# Replacements in a minibinder against a Flavobacteriaceae tetratricopeptide repeat protein

The surface covered by the binder combines helices and loops of the target, a tetratricopeptide repeat protein from Flavobacteriaceae, and mixes aromatic rings with polar and charged groups. The 64-residue binder meets it with two helices, two strands and their loops. Every structure and binding outcome described here is computed rather than measured.

Target sequence: MDWYDNQDWDEDMKMAFEEKLKRSRGSFNKAQYLRIKGSNLINSEDNSKQKAGINLLERVTEEYSTELFHSYFAHEQLGDYYFQKKEYQKAIQHYQEVVNYYQNSRNGTSGIADIKFAEAIVNLNKRDRFLEAVRLLTDDFIKTGGSLDFKDDIFRYHFVLARLYEGISEISIAKEHAKRAYDVYQSKEVQFPKHPKLGMITVSEDEYNNLVRLVN

Starting binder: RRRIPVTVGGDYTPEEILILKIAFKAMLTGLFDDELRSELDKVLEKKFPGFDPNEPVDLDFSFP

This is the structural model for those sequences.
Amino acid sequence: MDWYDNQDWDEDMKMAFEEKLKRSRGSFNKAQYLRIKGSNLINSEDNSKQKAGINLLERVTEEYSTELFHSYFAHEQLGDYYFQKKEYQKAIQHYQEVVNYYQNSRNGTSGIADIKFAEAIVNLNKRDRFLEAVRLLTDDFIKTGGSLDFKDDIFRYHFVLARLYEGISEISIAKEHAKRAYDVYQSKEVQFPKHPKLGMITVSEDEYNNLVRLVN
Amino acid sequence: RRRIPVTVGGDYTPEEILILKIAFKAMLTGLFDDELRSELDKVLEKKFPGFDPNEPVDLDFSFP
């Protein structure tokens, strides 16, 4: 129905989108339409639509940087895309913008981009930044109003901290976090019965083996 | 086309705040569906007199 809230992207749809965008008033509305359309396209299974979605989200971050809600939403979506592709250096670049924004607000974001940033650092094995990531997830997380409302976020918070603390030779603290992550993972209770996929914890076999190693 | 400002921790009950957080996480992760839209619309109808769920709106979340 809405011209911006769908995954349609052929040459005719592109022209129609750009005309409607041109007619819209104000930087907030233009950033919003670009963000919503870009988000729909980047979440498509079609690689060409994903590339178009990246381009639209980059327009938000580059041309509409003063529209904070839309710009930091876009940064996190781009970070998530590169994280999924295991392009962790690019993911870190986008997540860094969101982490900097958390000094003032978490609005427009998942509220846990600092966990995603730290996970990218440990996945890349960027050891010279491990202590920075630990401080981000401990003192800074609390100071900037971080909260853990979903089982999958609680799991990732502790699992990432366990990996970071091991990497800085804090083995006892690493084990405590690994045990907390393991306990949440072993809890099979669906957190939201009406929305059972929300908060669902998924781990790869390699991640599970690493978690068990850290617990022991 | 209009925006409805949503501020977590304002006039919302804890249950309504949770619905807002769930909806936003679902939007970010591609899990936002018609059932969640209906739950969200019930919160919005309560807070914004004259809200029409058939009109296009977008959410502009504010968190503390």

Each round alters the best design so far and is compared with it. Replaced residues always belong to the binder, and the partners they touch to the target.

## Round 1: alanine in place of Asp58

Asp58, in the second strand, lies against the target's Gln32 and hydrogen-bonds to it. Alanine is predicted to leave an equally good binder, and the starting design stays. Ala58 rests on the target's Phe28, perhaps offsetting the lost bond with a nonpolar contact.

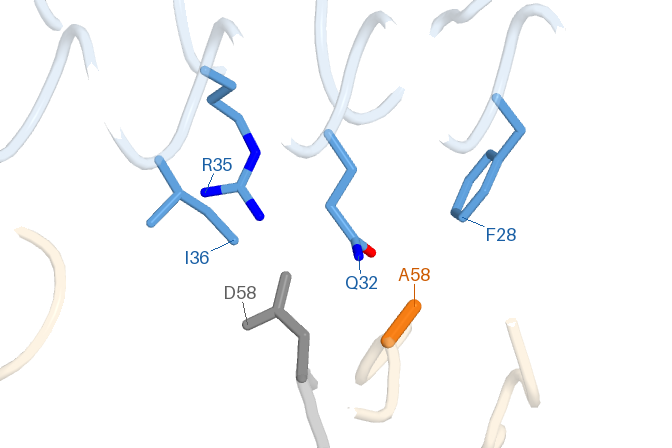
Alanine in place of Asp58 near Phe28 and Gln32, with the old side chain gray, the new one orange and target residues blue. These views use one predicted model apiece and draw its polar contacts as dashes; the text goes by what most predictions agree on, which may be fewer bonds.

## Round 2: tyrosine in place of Leu28, leucine in place of Pro56

Leu28, in the first helix, touches the target's Phe73 and Ser110, while loop residue Pro56 grazes Asp2. The predicted grip neither tightens nor loosens, and neither replacement is kept. The binder repositions, with Tyr28 hydrogen-bonding to Glu76, Gln77 and Asp80, and Leu56 meeting Tyr4 and Gln32. Losing the bond from binder Phe63 to Asn107 may help cancel these gains.

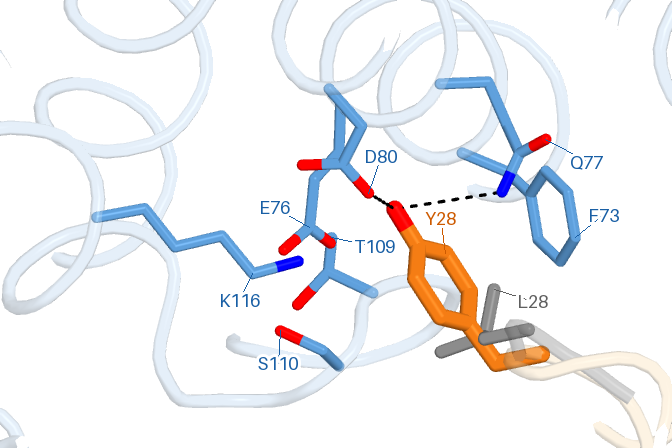
Tyrosine in place of Leu28, with the target's Phe73, Glu76, Gln77 and Asp80.

## Round 3: leucine in place of Arg1, glutamate in place of Asp60

The terminal Arg1 touches and hydrogen-bonds to the target's Tyr4, and Asp60, in the second strand, brushes Phe28 and Phe69. In short, binding is predicted to improve, and both replacements are carried forward. Leu1 nestles among the target's Tyr4, Gln32 and Tyr33, adding backbone hydrogen bonds to the latter two, while the longer Glu60 reaches Phe69. Either could be responsible.

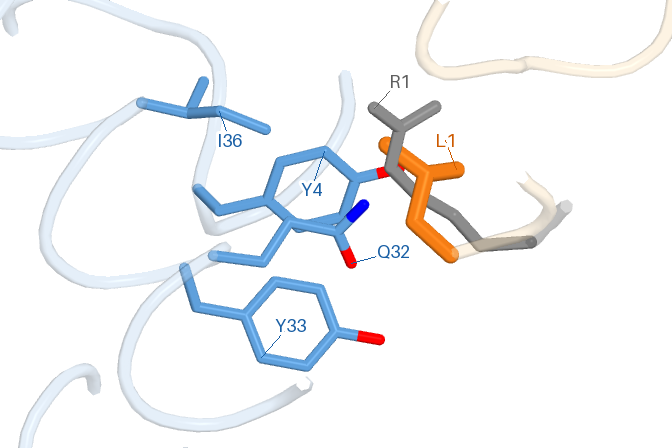
Leucine in place of Arg1 near the target's Tyr4, Gln32 and Tyr33, with the old binder laid onto the new pose.

## Round 4: histidine in place of Leu28

Leu28 now contacts only the target's Ser110. The histidine variant is predicted to bind more avidly and becomes the best design so far. His28 touches both Thr109 and Ser110, suggesting that a compact polar ring suits this hydroxyl-bearing loop.

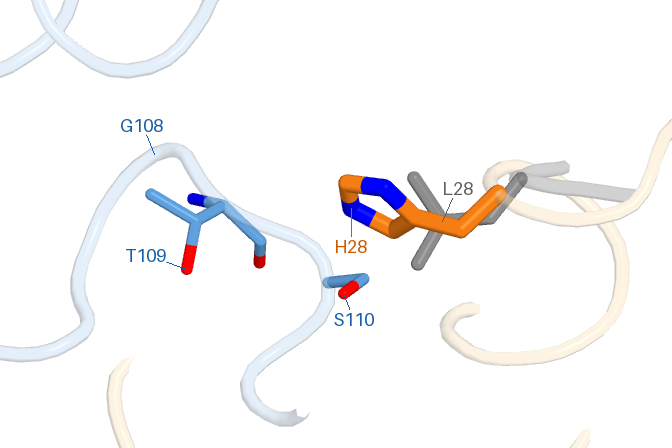
Histidine in place of Leu28, with the target's Gly108, Thr109 and Ser110.

## Round 5: histidine in place of Arg3, aspartate in place of Ser62

Arg3, in the first strand, lies on the target's Phe28, and Ser62, in the second, skims Asn107. The pair is predicted to give a poorer binder and is dropped. Both new residues keep similar contacts, but Leu1 loses its backbone bond to Gln32. This round alone cannot assign the cost.

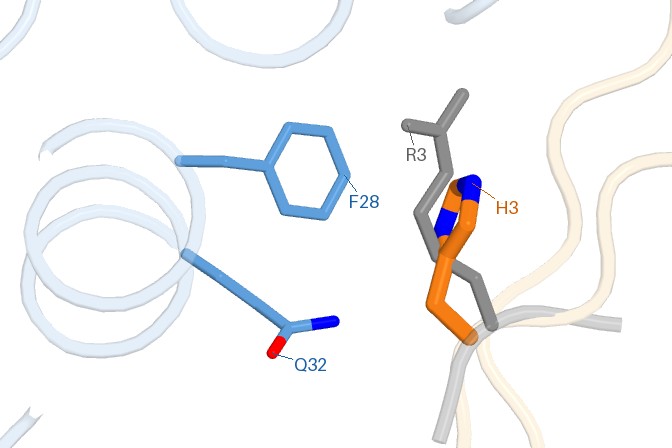
Histidine in place of Arg3, with the target's Phe28 and Gln32.

## Round 6: glutamate, methionine, asparagine and glutamine in place of Leu18, Ile22, Phe24 and Arg37

In the first helix, Leu18 grazes the target's Phe192, Ile22 touches Phe192, His195 and Leu198, and Phe24 meets Ser110. Arg37, in the second helix, has no lasting partner. Together the replacements are expected to make a tighter binder, and all are kept.

Glu18 settles against Phe192, Met22 extends its reach to Phe150, and Asn24 hydrogen-bonds to the backbone of Thr109, while Gln37 remains free. Flexible methionine plausibly fits the hydrophobic cluster, and an amide the loop backbone, but no single replacement can be credited.

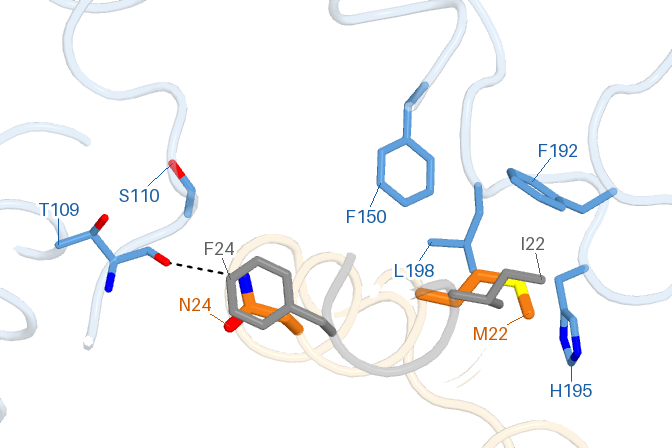
Methionine in place of Ile22 and asparagine in place of Phe24, with the target's Thr109, Phe150, Phe192 and Leu198.

## Round 7: glutamate in place of Lys21, alanine in place of Met27

In the first helix, Lys21 forms a salt bridge with the target's Asp149, and Met27 leans on Phe73. The replacements leave a much weaker binder in prediction and are discarded. Glu21 puts negative charge beside Asp149, and Ala27 hardly reaches Phe73. Repulsion is a plausible cause, though lost packing may contribute.

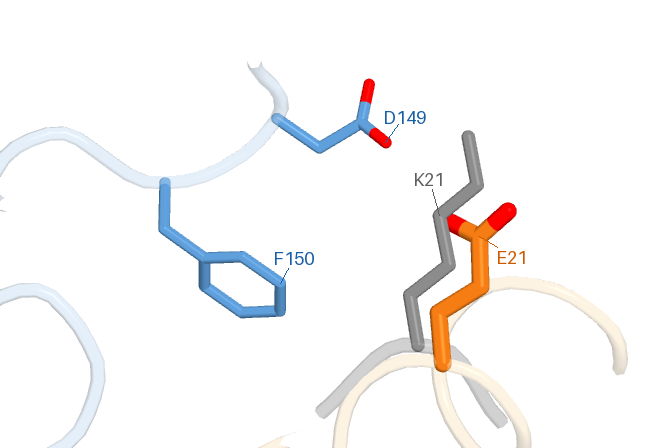
Glutamate in place of Lys21, with the target's Asp149 and Phe150.

## Round 8: glutamate in place of Asp33

Asp33, in the loop between the helices, only brushes the target's His195. The modelled grip of the glutamate variant is about the same, so aspartate stays. Glu33 just grazes Lys197, apparently too peripheral for its extra length to matter.

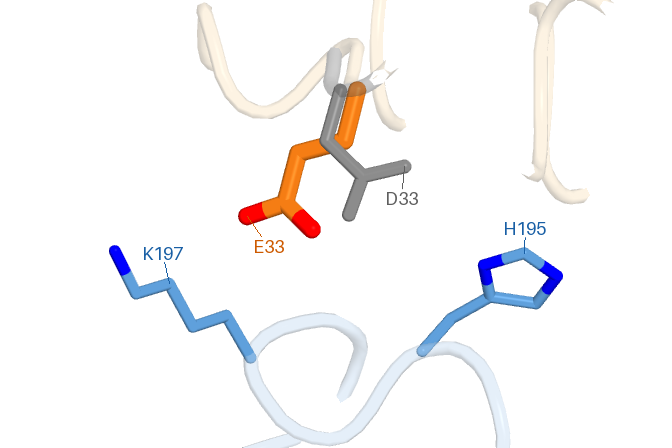
Glutamate in place of Asp33, with the target's His195 and Lys197.

## Round 9: isoleucine, proline, glutamate and glutamate in place of Leu1, Glu18, Asp33 and Asp58

Leu1 contacts the target's Tyr4, Gln32 and Tyr33, Glu18 touches Phe192, and Asp33 skims His195. Asp58 bonds to Gln32 and now forms a salt bridge with Arg35. The computed verdict is worse binding, and none of the replacements is kept.

Ile1 gains the target's Trp3 but loses Tyr33, Pro18 leaves Phe192, and Glu33 stays marginal. Glu58 keeps both polar links but fits less closely against Gln32. Lost packing, or proline disturbing the helix, could explain the decline.

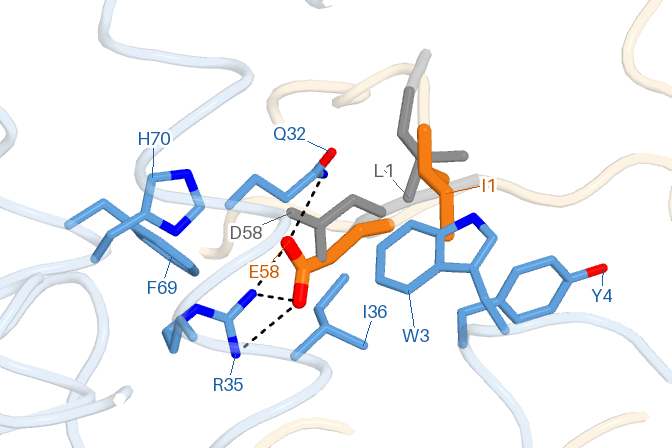
Isoleucine in place of Leu1 and glutamate in place of Asp58, with the target's Trp3, Tyr4, Gln32 and Arg35.

## Round 10: leucine, methionine, arginine and tyrosine in place of Glu18, Leu36, Pro56 and Phe61

Glu18 touches the target's Phe192, Leu36 in the second helix His195, and Pro56 Asp2. Phe61, in the second strand, lightly brushes Phe69, Asn107 and Gly108. The variant is expected to bind less avidly than the best design so far and is set aside.

Leu18 and Met36 keep the same partners, and Tyr61 gains a backbone bond to Asn107. Arg56 pairs with the target's Asp5 but approaches its Arg35. That repulsion, or the loss of Leu1's backbone bonds, may outweigh the gains.

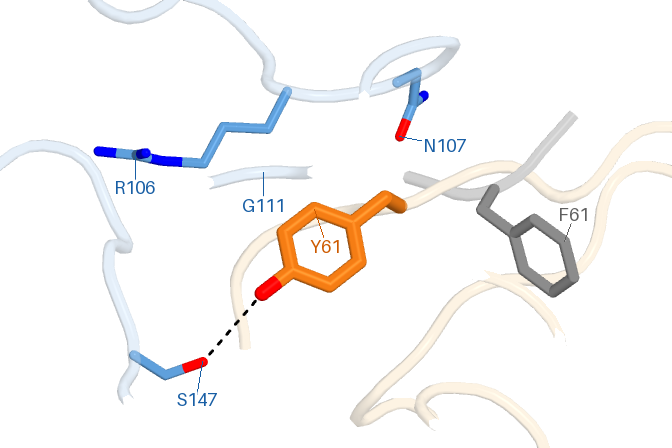
Tyrosine in place of Phe61 near the target's Arg106 and Asn107, with the old binder laid onto the new pose.

## Round 11: isoleucine in place of Pro56

Pro56 rests against the target's Asp2. Isoleucine is predicted to make a poorer binder, so proline stays. Ile56 touches Tyr4 instead, which does not explain the loss. Proline's rigidity may help shape this loop, with any cost in round 2 masked by the accompanying tyrosine.

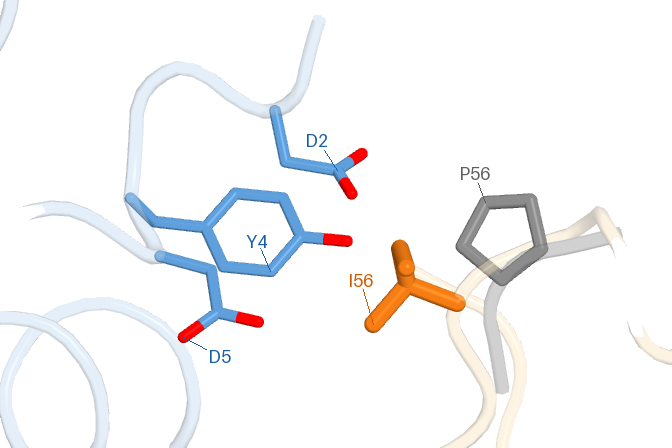
Isoleucine in place of Pro56, with the target's Asp2, Tyr4 and Asp5.

## Round 12: asparagine in place of Asp33

Asp33 still makes only glancing contact with the target's His195. Asparagine is expected to make the binder neither tighter nor looser and is not adopted. Asn33 skims Lys194 and His195, so charge here seems to matter little.

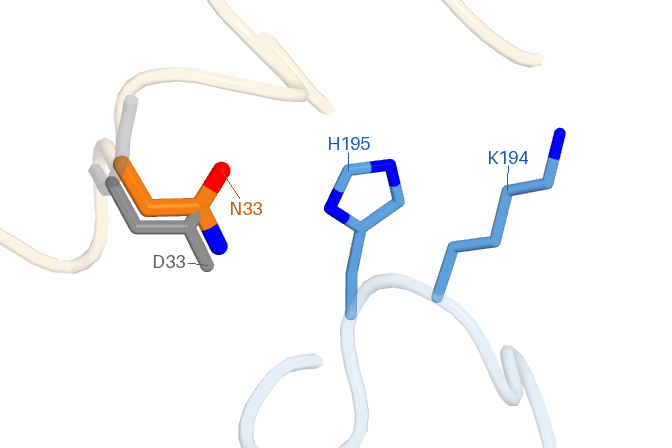
Asparagine in place of Asp33, with the target's Lys194 and His195.

## Round 13: histidine in place of Arg3

Arg3 lies against the target's Phe28. Histidine alone leaves a stronger binder in prediction and is carried forward. His3 touches both Phe28 and Phe69, and binder Phe61 gains a backbone-to-backbone bond with Gly108. A small ring probably suits these aromatic neighbours. Round 5 included the same replacement, but alongside Asp62 and in an earlier design.

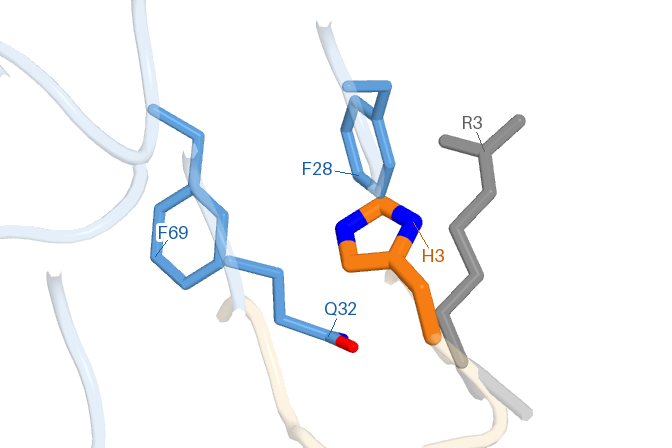
Histidine in place of Arg3, with the target's Phe28, Gln32 and Phe69.

## Round 14: aspartate in place of Ser62

Ser62 now hydrogen-bonds to the target's Asn107. With aspartate the predicted grip loosens sharply, and serine stays. Asp62 finds no lasting partner and the binder moves, separating Leu1 from Tyr4 and Gln32, and His3 from Phe28. A carboxylate seems poorly tolerated here, which would also account for round 5.

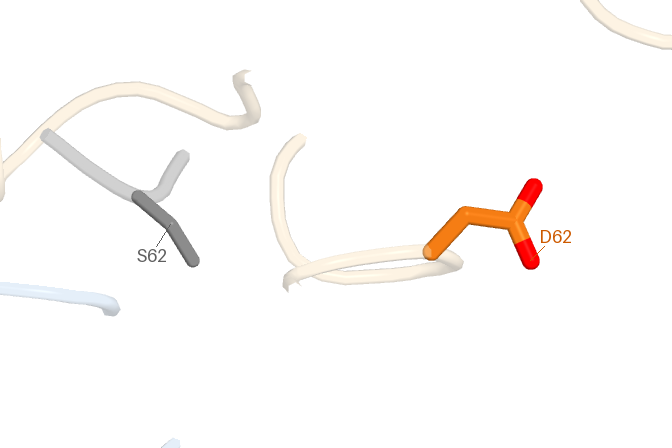
Aspartate in place of Ser62, with the old binder laid onto the new pose and no target residue close enough to draw.

## Round 15: methionine in place of Glu45

Glu45, in the second helix, makes no sustained contact with the target. In brief, no change in binding is predicted, and glutamate stays. Met45 is also clear of the interface, which presumably explains the indifference.

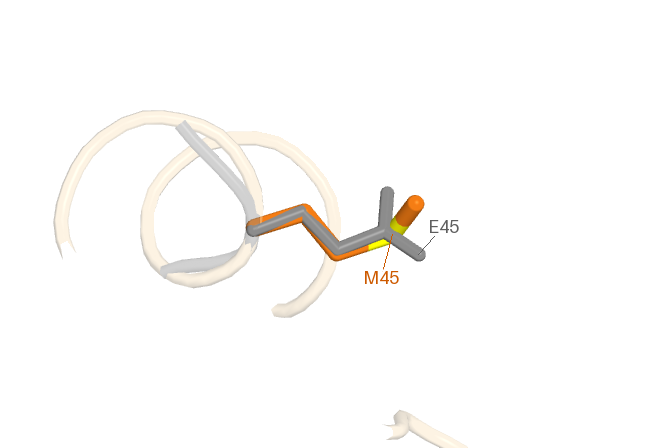
Methionine in place of Glu45, with no target residue close enough to draw.

## Round 16: histidine in place of Leu1

Leu1 lies against the target's Trp3 and Tyr4, with a backbone bond to Gln32. The histidine variant is predicted to bind less avidly and is dropped. His1 touches the target's Tyr4 and Ile36 but loses Trp3 and the bond, suggesting that leucine's nonpolar shape seats the terminus better.

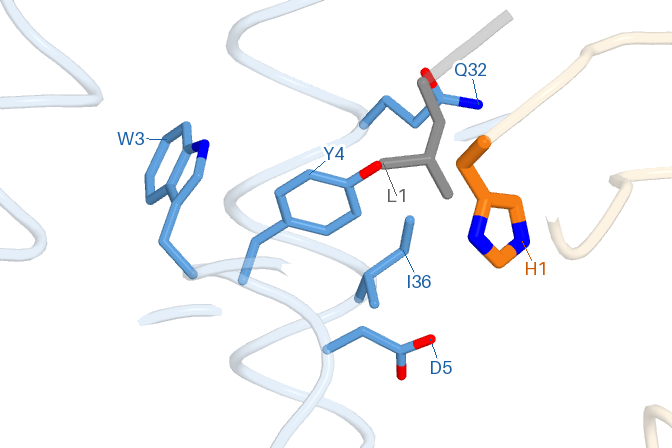
Histidine in place of Leu1, with the target's Trp3, Tyr4, Gln32 and Ile36.

## Round 17: arginine, glutamate, leucine and methionine in place of Ala26, Asp33, Phe61 and Phe63

Ala26, in the first helix, grazes the target's Leu198, and Asp33 skims Lys194 and His195. Phe61 and Phe63 make backbone hydrogen bonds with Gly108 and Asn107, respectively. The set is predicted to give a far poorer binder and is rejected.

Arg26 remains marginal and Glu33 touches His195, but Leu61 and Met63 lose both bonds. The phenylalanines may hold the chain in position for bonding, although neither is replaced alone and Arg26 could contribute.

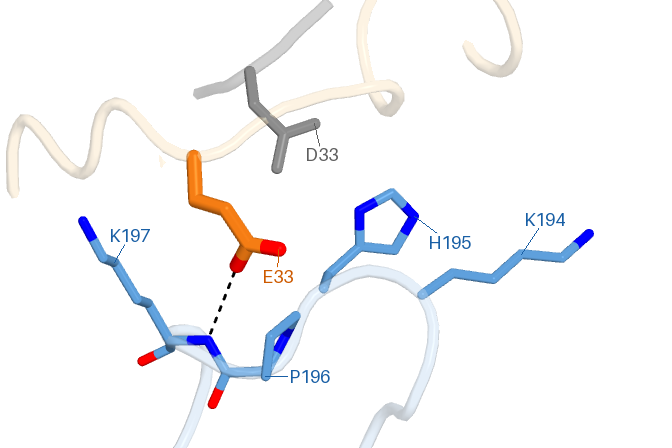
Glutamate in place of Asp33, with the target's Lys194, His195 and Lys197.

## The final design

The best design overall comes from round 13 and carries Leu1, His3, Glu18, Met22, Asn24, His28, Gln37 and Glu60. It is predicted to bind far better than the starting design, with a confidently modelled interface.

Final binder: LRHIPVTVGGDYTPEEIEILKMANKAMHTGLFDDELQSELDKVLEKKFPGFDPNEPVDLEFSFP

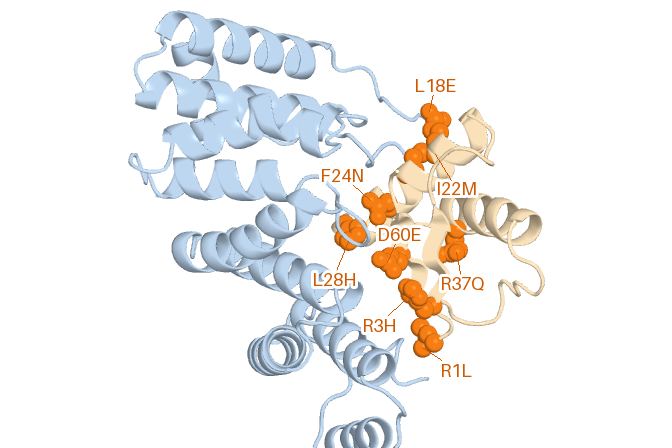
The final complex, with the target pale blue, the binder pale orange and side chains that differ from the start as orange spheres.

## What the target wants from a binder

The predictions favor leucine at binder position 1, against the target's Trp3 and Tyr4, and histidine at position 3, against its Phe28 and Phe69. Along the first helix, they favor positive charge at Lys21, facing the target's Asp149, and retain Lys25, facing Asp152 and Asp153. Between these, hydrophobic Met22 meets the target's Phe150, Phe192 and Leu198, while polar Asn24 and His28 bond to its Thr109 backbone. Support for Met22 and Asn24 comes only from a combined replacement.

Near the binder's other end, the favored design keeps rigid Pro56, an acidic residue at 58 facing the target's Arg35 (though alanine is tolerated early on), and Phe61, Ser62 and Phe63 along its Asn107 and Gly108. Binder positions 33 and 45 appear tolerant. The predictions argue against aspartate at 62, histidine at 1 and isoleucine at 56 and, less directly, against negative charge at 21 or removing both phenylalanines at 61 and 63.